The target is a bacterial DUF1349 domain-containing protein.

Target sequence: MSWMNEPPSWRVEDDVLTVTTGDRKDFWRHTHYGFVHDDGHFLSAEATGDFTAQVTFDGDYLEQYDQAGLMLRADEENWVKAGTEFVHGGLNVSTVVTRGHSDWSVASLPRTGGSFAPVTIRAIRTGDTVNVQYLDGWGSWRLLRLAYLPLGETCRVGVMCCSPQREGFRTVFRDFSVSPEIPGDDHA

Starting minibinder: SSILYSLVELALEQNPLDDSYKDALKHASPKMRKKMEALAEEYRREAESGGGSSETAQERRRRRRRRR

All structures here are predictions, and every effect on binding comes from a computed interface score, not a measurement.

The first candidate changes Leu7 to Ala, Leu10 to Val and Arg62 to Met. On binder helix 1, Leu7 lies against the target's Met1, Leu43, Ser44, Ala45 and Phe176, and Leu10 against its Ala45 and Val178. Arg62, on helix 4, meets target Pro180. By the score, the result is far inferior to the start, which remains the incumbent. No reliable binding mode emerges, probably because shortening both leucines removes hydrophobic packing, though Met62 may contribute.

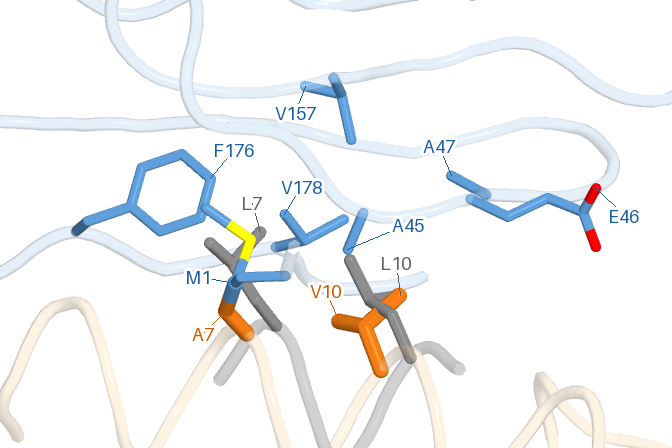
Leu7 to Ala and Leu10 to Val near target Met1, Ala45, Phe176 and Val178, with old side chains gray, new ones orange and target residues blue. In every panel, a dashed line is a polar contact in that particular model; the text follows the consensus of the predictions, so the two can differ.

Next come Val8 to Leu, on helix 1, and Asp23 to Glu, on helix 2. Val8 only grazes target Met1, and Asp23 has no lasting partner. This candidate is superior by the score, and both mutations carry forward. Neither new side chain touches more than its predecessor, so local contacts do not explain the gain. Elsewhere, binder Ser1 and His27 form backbone hydrogen bonds with target Phe176 and Val12 respectively, and target Met1 trades binder Ala24 for Leu4, suggesting a small resettling.

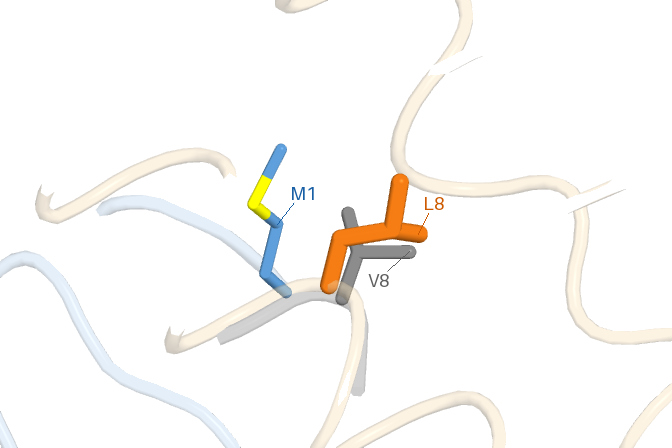
Val8 to Leu beside target Met1.

The third candidate combines Ile3 to Arg, Arg65 to Lys and Arg68 to Tyr. Ile3, on helix 1, nestles among the target's Leu17, Leu43, Val159 and Phe176. Arg65 on helix 4 brushes target Pro180, and the terminal Arg68 holds nothing steadily. It scores as far inferior to the incumbent and cannot be placed with confidence. The likeliest cause is a charge forced into a hydrophobic pocket.

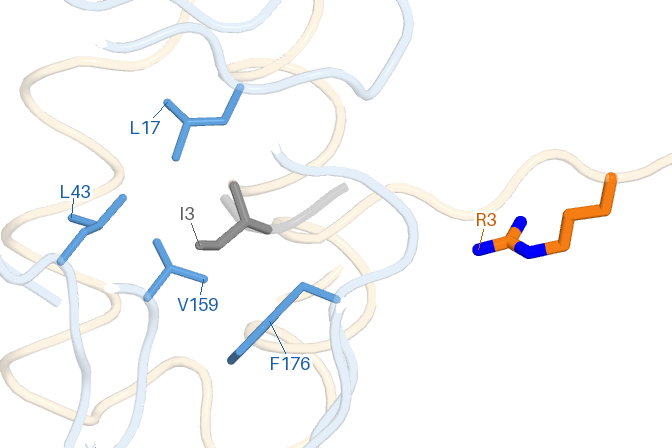
Ile3 to Arg, overlaid on the incumbent's pose, among target Leu17, Leu43, Val159 and Phe176.

Ser6 to Gln and Ala11 to Ile both fall on helix 1. Ser6 rests on target Phe176 and hydrogen-bonds to its backbone, while Ala11 just reaches target Met1 and Ala45. The pair is far inferior by the score, with no dependable docking. A bulky, branched isoleucine may not fit at position 11, although this candidate cannot separate the two mutations.

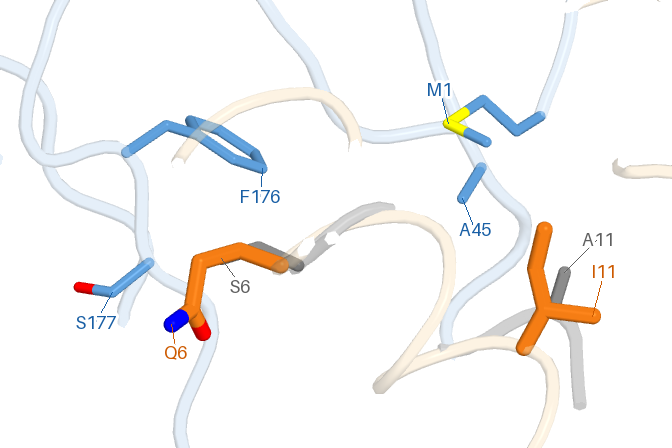
Ser6 to Gln and Ala11 to Ile with target Met1, Ala45, Phe176 and Ser177.

Another candidate takes Leu10 to Met, Asp18 to Tyr and Ala24 to Met. Leu10 covers target Ala45 and Val178. Asp18, in a loop, skims target Met1, and Ala24, on helix 2, skims both Met1 and Trp10 there. The score puts it far below the incumbent, and its position on the target is uncertain. Flexible methionine may replace Leu10 poorly, but either other mutation could be responsible.

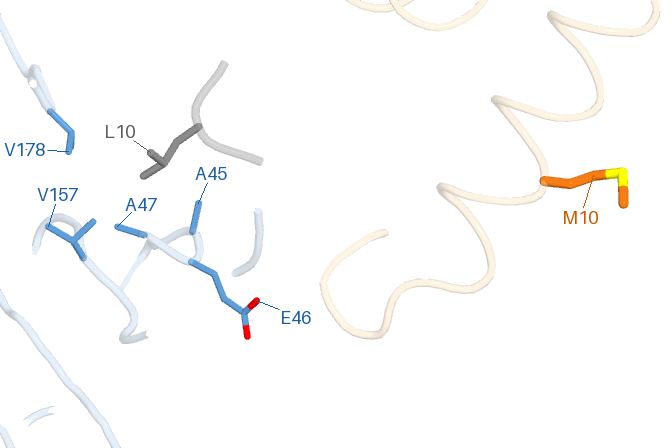
Leu10 to Met, superposed on the incumbent's pose, near target Ala45, Ala47 and Val178.

At the binder's N-terminus, Ser1 to Phe is paired with Ser2 to Ile. Ser1 hydrogen-bonds to the backbone of target Phe176, and Ser2 leans on target Asp15. This proves far inferior by the score, yielding no convincing complex. Large hydrophobic groups plausibly suit this polar, close approach less well than serines.

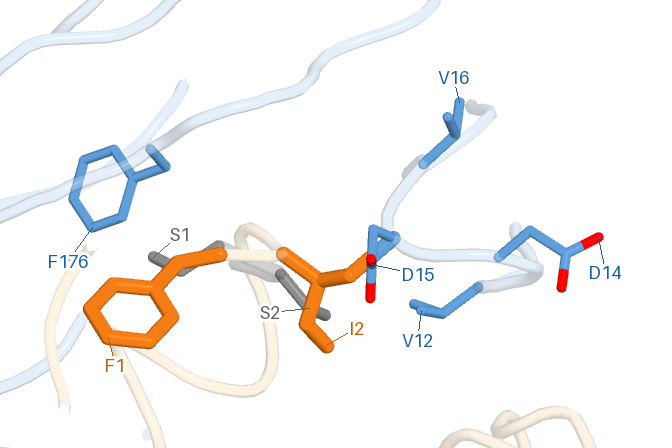
Ser1 to Phe and Ser2 to Ile near target Val12, Asp15 and Phe176.

Ser1 to Ala then comes with Ser29 to Asn. These loop serines make backbone hydrogen bonds to target Phe176 and Val12 respectively. The candidate is inferior by the score. Ala1 only brushes target Asp175 and Phe176, Asn29 sits loosely by target Val12, Glu13 and Asp14, and binder His27 loses its bond to the backbone of target Trp10. Losing these hydrogen bonds together may account for the decline.

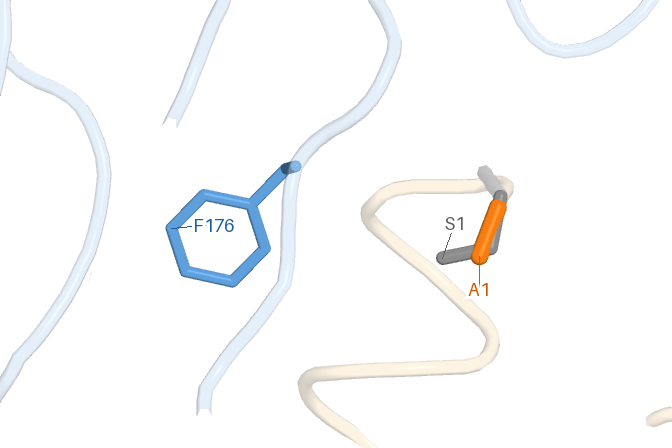
Ser1 to Ala beside target Phe176.

The eighth candidate changes Gln14 to Glu and Gln58 to Arg. Gln14, on helix 1, hydrogen-bonds to target Thr48, and Gln58, on helix 4, grazes target Asp50. The score is essentially unchanged, so the incumbent stays. Both new residues bond to Thr48, but Glu14 lies against the like-charged target Glu46. Binder Tyr21 gains contact with target Met1, while binder Ser1 loses its backbone pairing with target Phe176. Gains and costs may simply cancel.

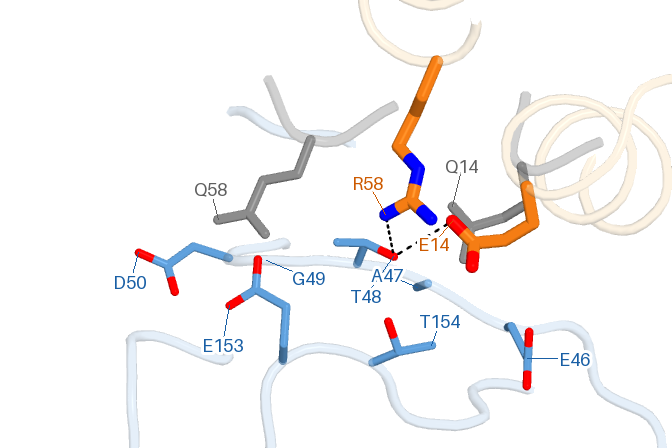
Gln14 to Glu and Gln58 to Arg around target Glu46, Thr48 and Asp50.

Now Ser6 to Gln is joined by Ala24 to Leu and Ala57 to Pro. Ser6 bonds to the backbone of target Phe176, Ala24 scarcely reaches target Met1 and Trp10, and Ala57 on helix 4 has no steady contact. By the score this candidate is superior, and all three mutations enter the incumbent. Gln6 lies along target Phe176 and Ser177 and bonds to the backbone of Val178, Leu24 packs against target Met1 and Trp10, and Pro57 remains unengaged. Binder Leu8 and Tyr21 also close on Met1, though binder Ser1 and Ser29 give up their backbone pairings. Better burial of Met1 and Trp10 is a plausible explanation, but no mutation is isolated. Since Gln6 is tolerated here, suspicion for the fourth candidate falls more heavily on Ile11.

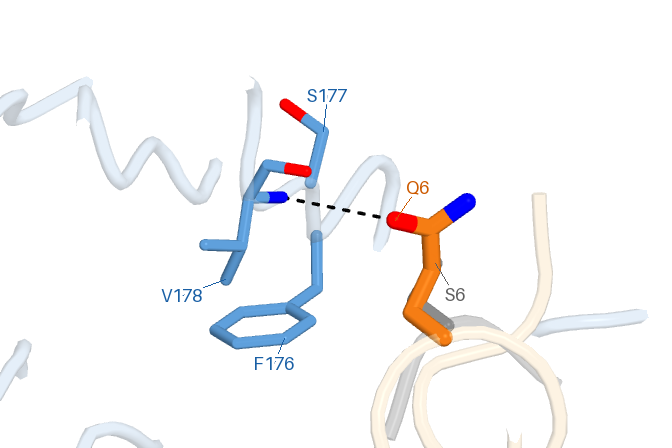
Ser6 to Gln alongside target Phe176, Ser177 and Val178.

From this design, Gln6 to Met is tried with Arg61 to Phe. Gln6 has the contacts just described, and Arg61 on helix 4 lightly touches target Val178 and Pro180. The candidate scores about level with the incumbent and is not kept. Met6 retains the packing without the hydrogen bond, while Phe61 spreads over target Phe51, Val178, Ser179 and Pro180. That proline also exchanges binder Gln58 for Arg65. The added aromatic contact brings no net predicted benefit in this pairing.

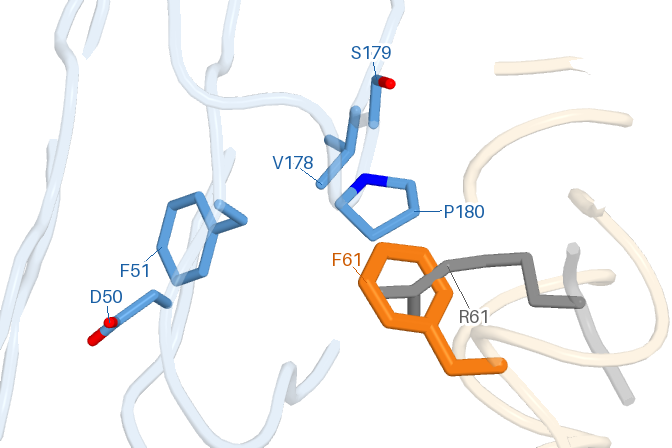
Arg61 to Phe near target Phe51, Val178, Ser179 and Pro180.

Arg62 to Met and Arg65 to Leu both alter helix 4, where Arg62 rests on target Pro180 and Arg65 skims target Val178 and Pro180. The score hardly moves, and the incumbent stands. Both new side chains contact Pro180, and binder Ser29 regains its backbone bond to target Val12. Arginine's aliphatic stem probably serves this proline about as well as a hydrophobic residue does. That also points to the shortened leucines as the first candidate's problem.

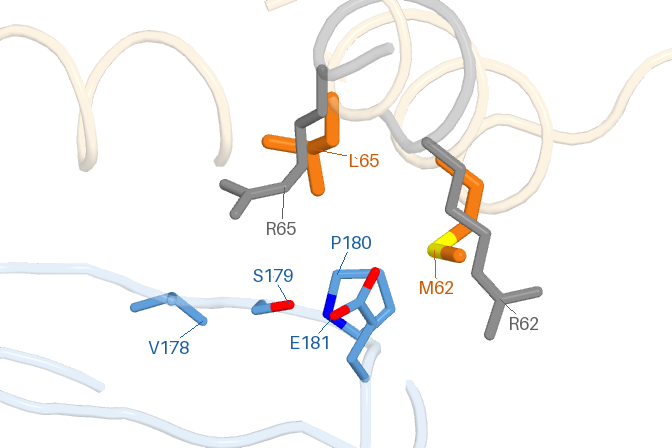
Arg62 to Met and Arg65 to Leu by target Val178, Ser179 and Pro180.

The following candidate returns Gln6 to Ser and changes Gln58 to Glu. Gln6 runs along target Phe176 to Val178, and Gln58 now rests on target Pro180. It is comparable by the score and is not adopted. Ser6 again bonds to the backbone of Phe176, and Glu58 hovers near target Thr48, Gly49 and Asp50. Position 6 appears to accept either residue, so the earlier gain may owe more to Leu24 or Pro57.

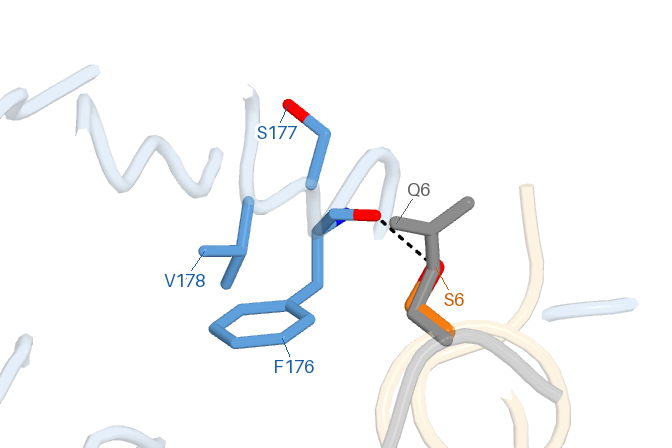
Gln6 to Ser alongside target Phe176, Ser177 and Val178.

Ala11 to Ser, Leu24 to Gln and Arg65 to Val come together next. On the target, Ala11 grazes Met1 and Ala45, Leu24 covers Met1 and Trp10, and Arg65 brushes Val178 and Pro180. The score rates this candidate inferior. Ser11 bonds to the backbone of Met1, Gln24 keeps the leucine's partners, and Val65 meets Pro180. However, binder Ile3, Leu8 and Gln58 lose their packing against target Leu43, Met1 and Pro180 respectively. Polar groups around Met1 may cost more to desolvate than the new bond repays.

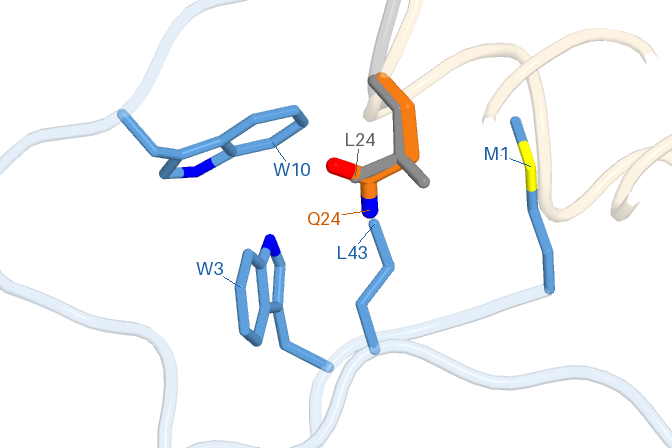
Leu24 to Gln near target Met1, Trp3, Trp10 and Leu43.

Another pairing is Ile3 to Ala with Ser20 to Leu. Ile3 fills the target pocket of Leu17, Leu43, Val159 and Phe176, and Ser20 on helix 2 hydrogen-bonds to the backbone of target Met1. The result is far inferior by the score, and no trustworthy placement is found. Alanine would leave the pocket underfilled and leucine cannot make serine's side-chain bond, so either could explain it.

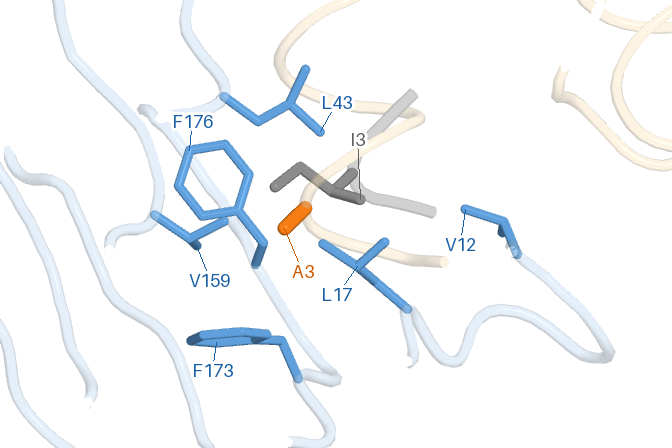
Ile3 to Ala, overlaid on the incumbent's pose, among target Leu17, Leu43, Val159 and Phe176.

Back on helix 1, Ala11 to Met accompanies Gln14 to Ser. Ala11 sits lightly by target Met1 and Ala45, while Gln14 lies on target Glu46 and bonds to Thr48. By the score, this candidate is far inferior. Met11 gains no packing, Ser14 only grazes Glu46 and lacks the Thr48 bond, and binder Leu8 and Ser20 lose their hold on target Met1. Serine is probably too short, and methionine may nudge the binder away.

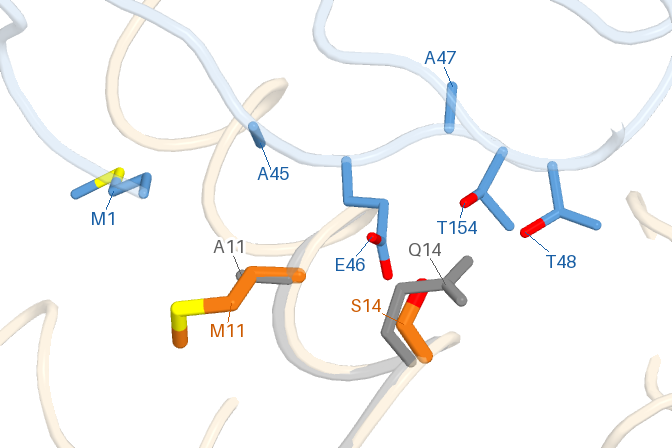
Ala11 to Met and Gln14 to Ser near target Met1, Ala45, Glu46 and Thr48.

The best design overall is the ninth candidate, carrying Ser6 to Gln, Val8 to Leu, Asp23 to Glu, Ala24 to Leu and Ala57 to Pro. It is far superior to the start by the score, and its interface is confidently predicted.

Final sequence: SSILYQLLELALEQNPLDDSYKELLKHASPKMRKKMEALAEEYRREAESGGGSSETPQERRRRRRRRR

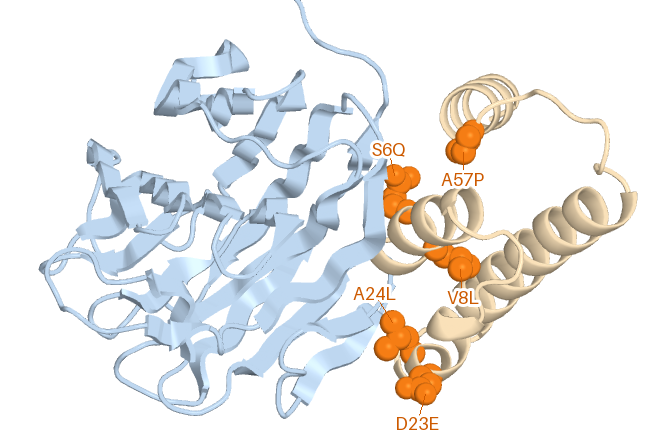
The final complex, with the target pale blue, the binder pale orange and side chains that differ from the start as orange spheres.

For this target, the predictions favor a hydrophobic face on binder helix 1: Ile3 in the target pocket of Leu17, Leu43, Val159 and Phe176, Leu7 across target Leu43 to Ala45, and Leu10 on target Ala45, Ala47 and Val178. They also favor enclosing target Met1 with binder Leu4, Leu8, Tyr21 and Leu24, with Leu4 and Leu24 also covering target Trp10. Around this core, the preferred design keeps hydrogen bonds from binder Gln14 to target Thr48, from binder Ser20 to the backbone of target Met1, and from binder His27 to the backbone of target Trp10 and Val12. Binder position 6 accepts Ser, Gln or Met, and helix 4 tolerates varied side chains near target Pro180 without clear gain.

Because the mutations came in groups, the warnings are inferences. On the binder, the predictions argue against a charged or tiny residue at position 3, shortening the side chains at 7, 10 or 14, adding bulk at 1, 2 or 11, and making the hydrophobic cover over target Met1 more polar.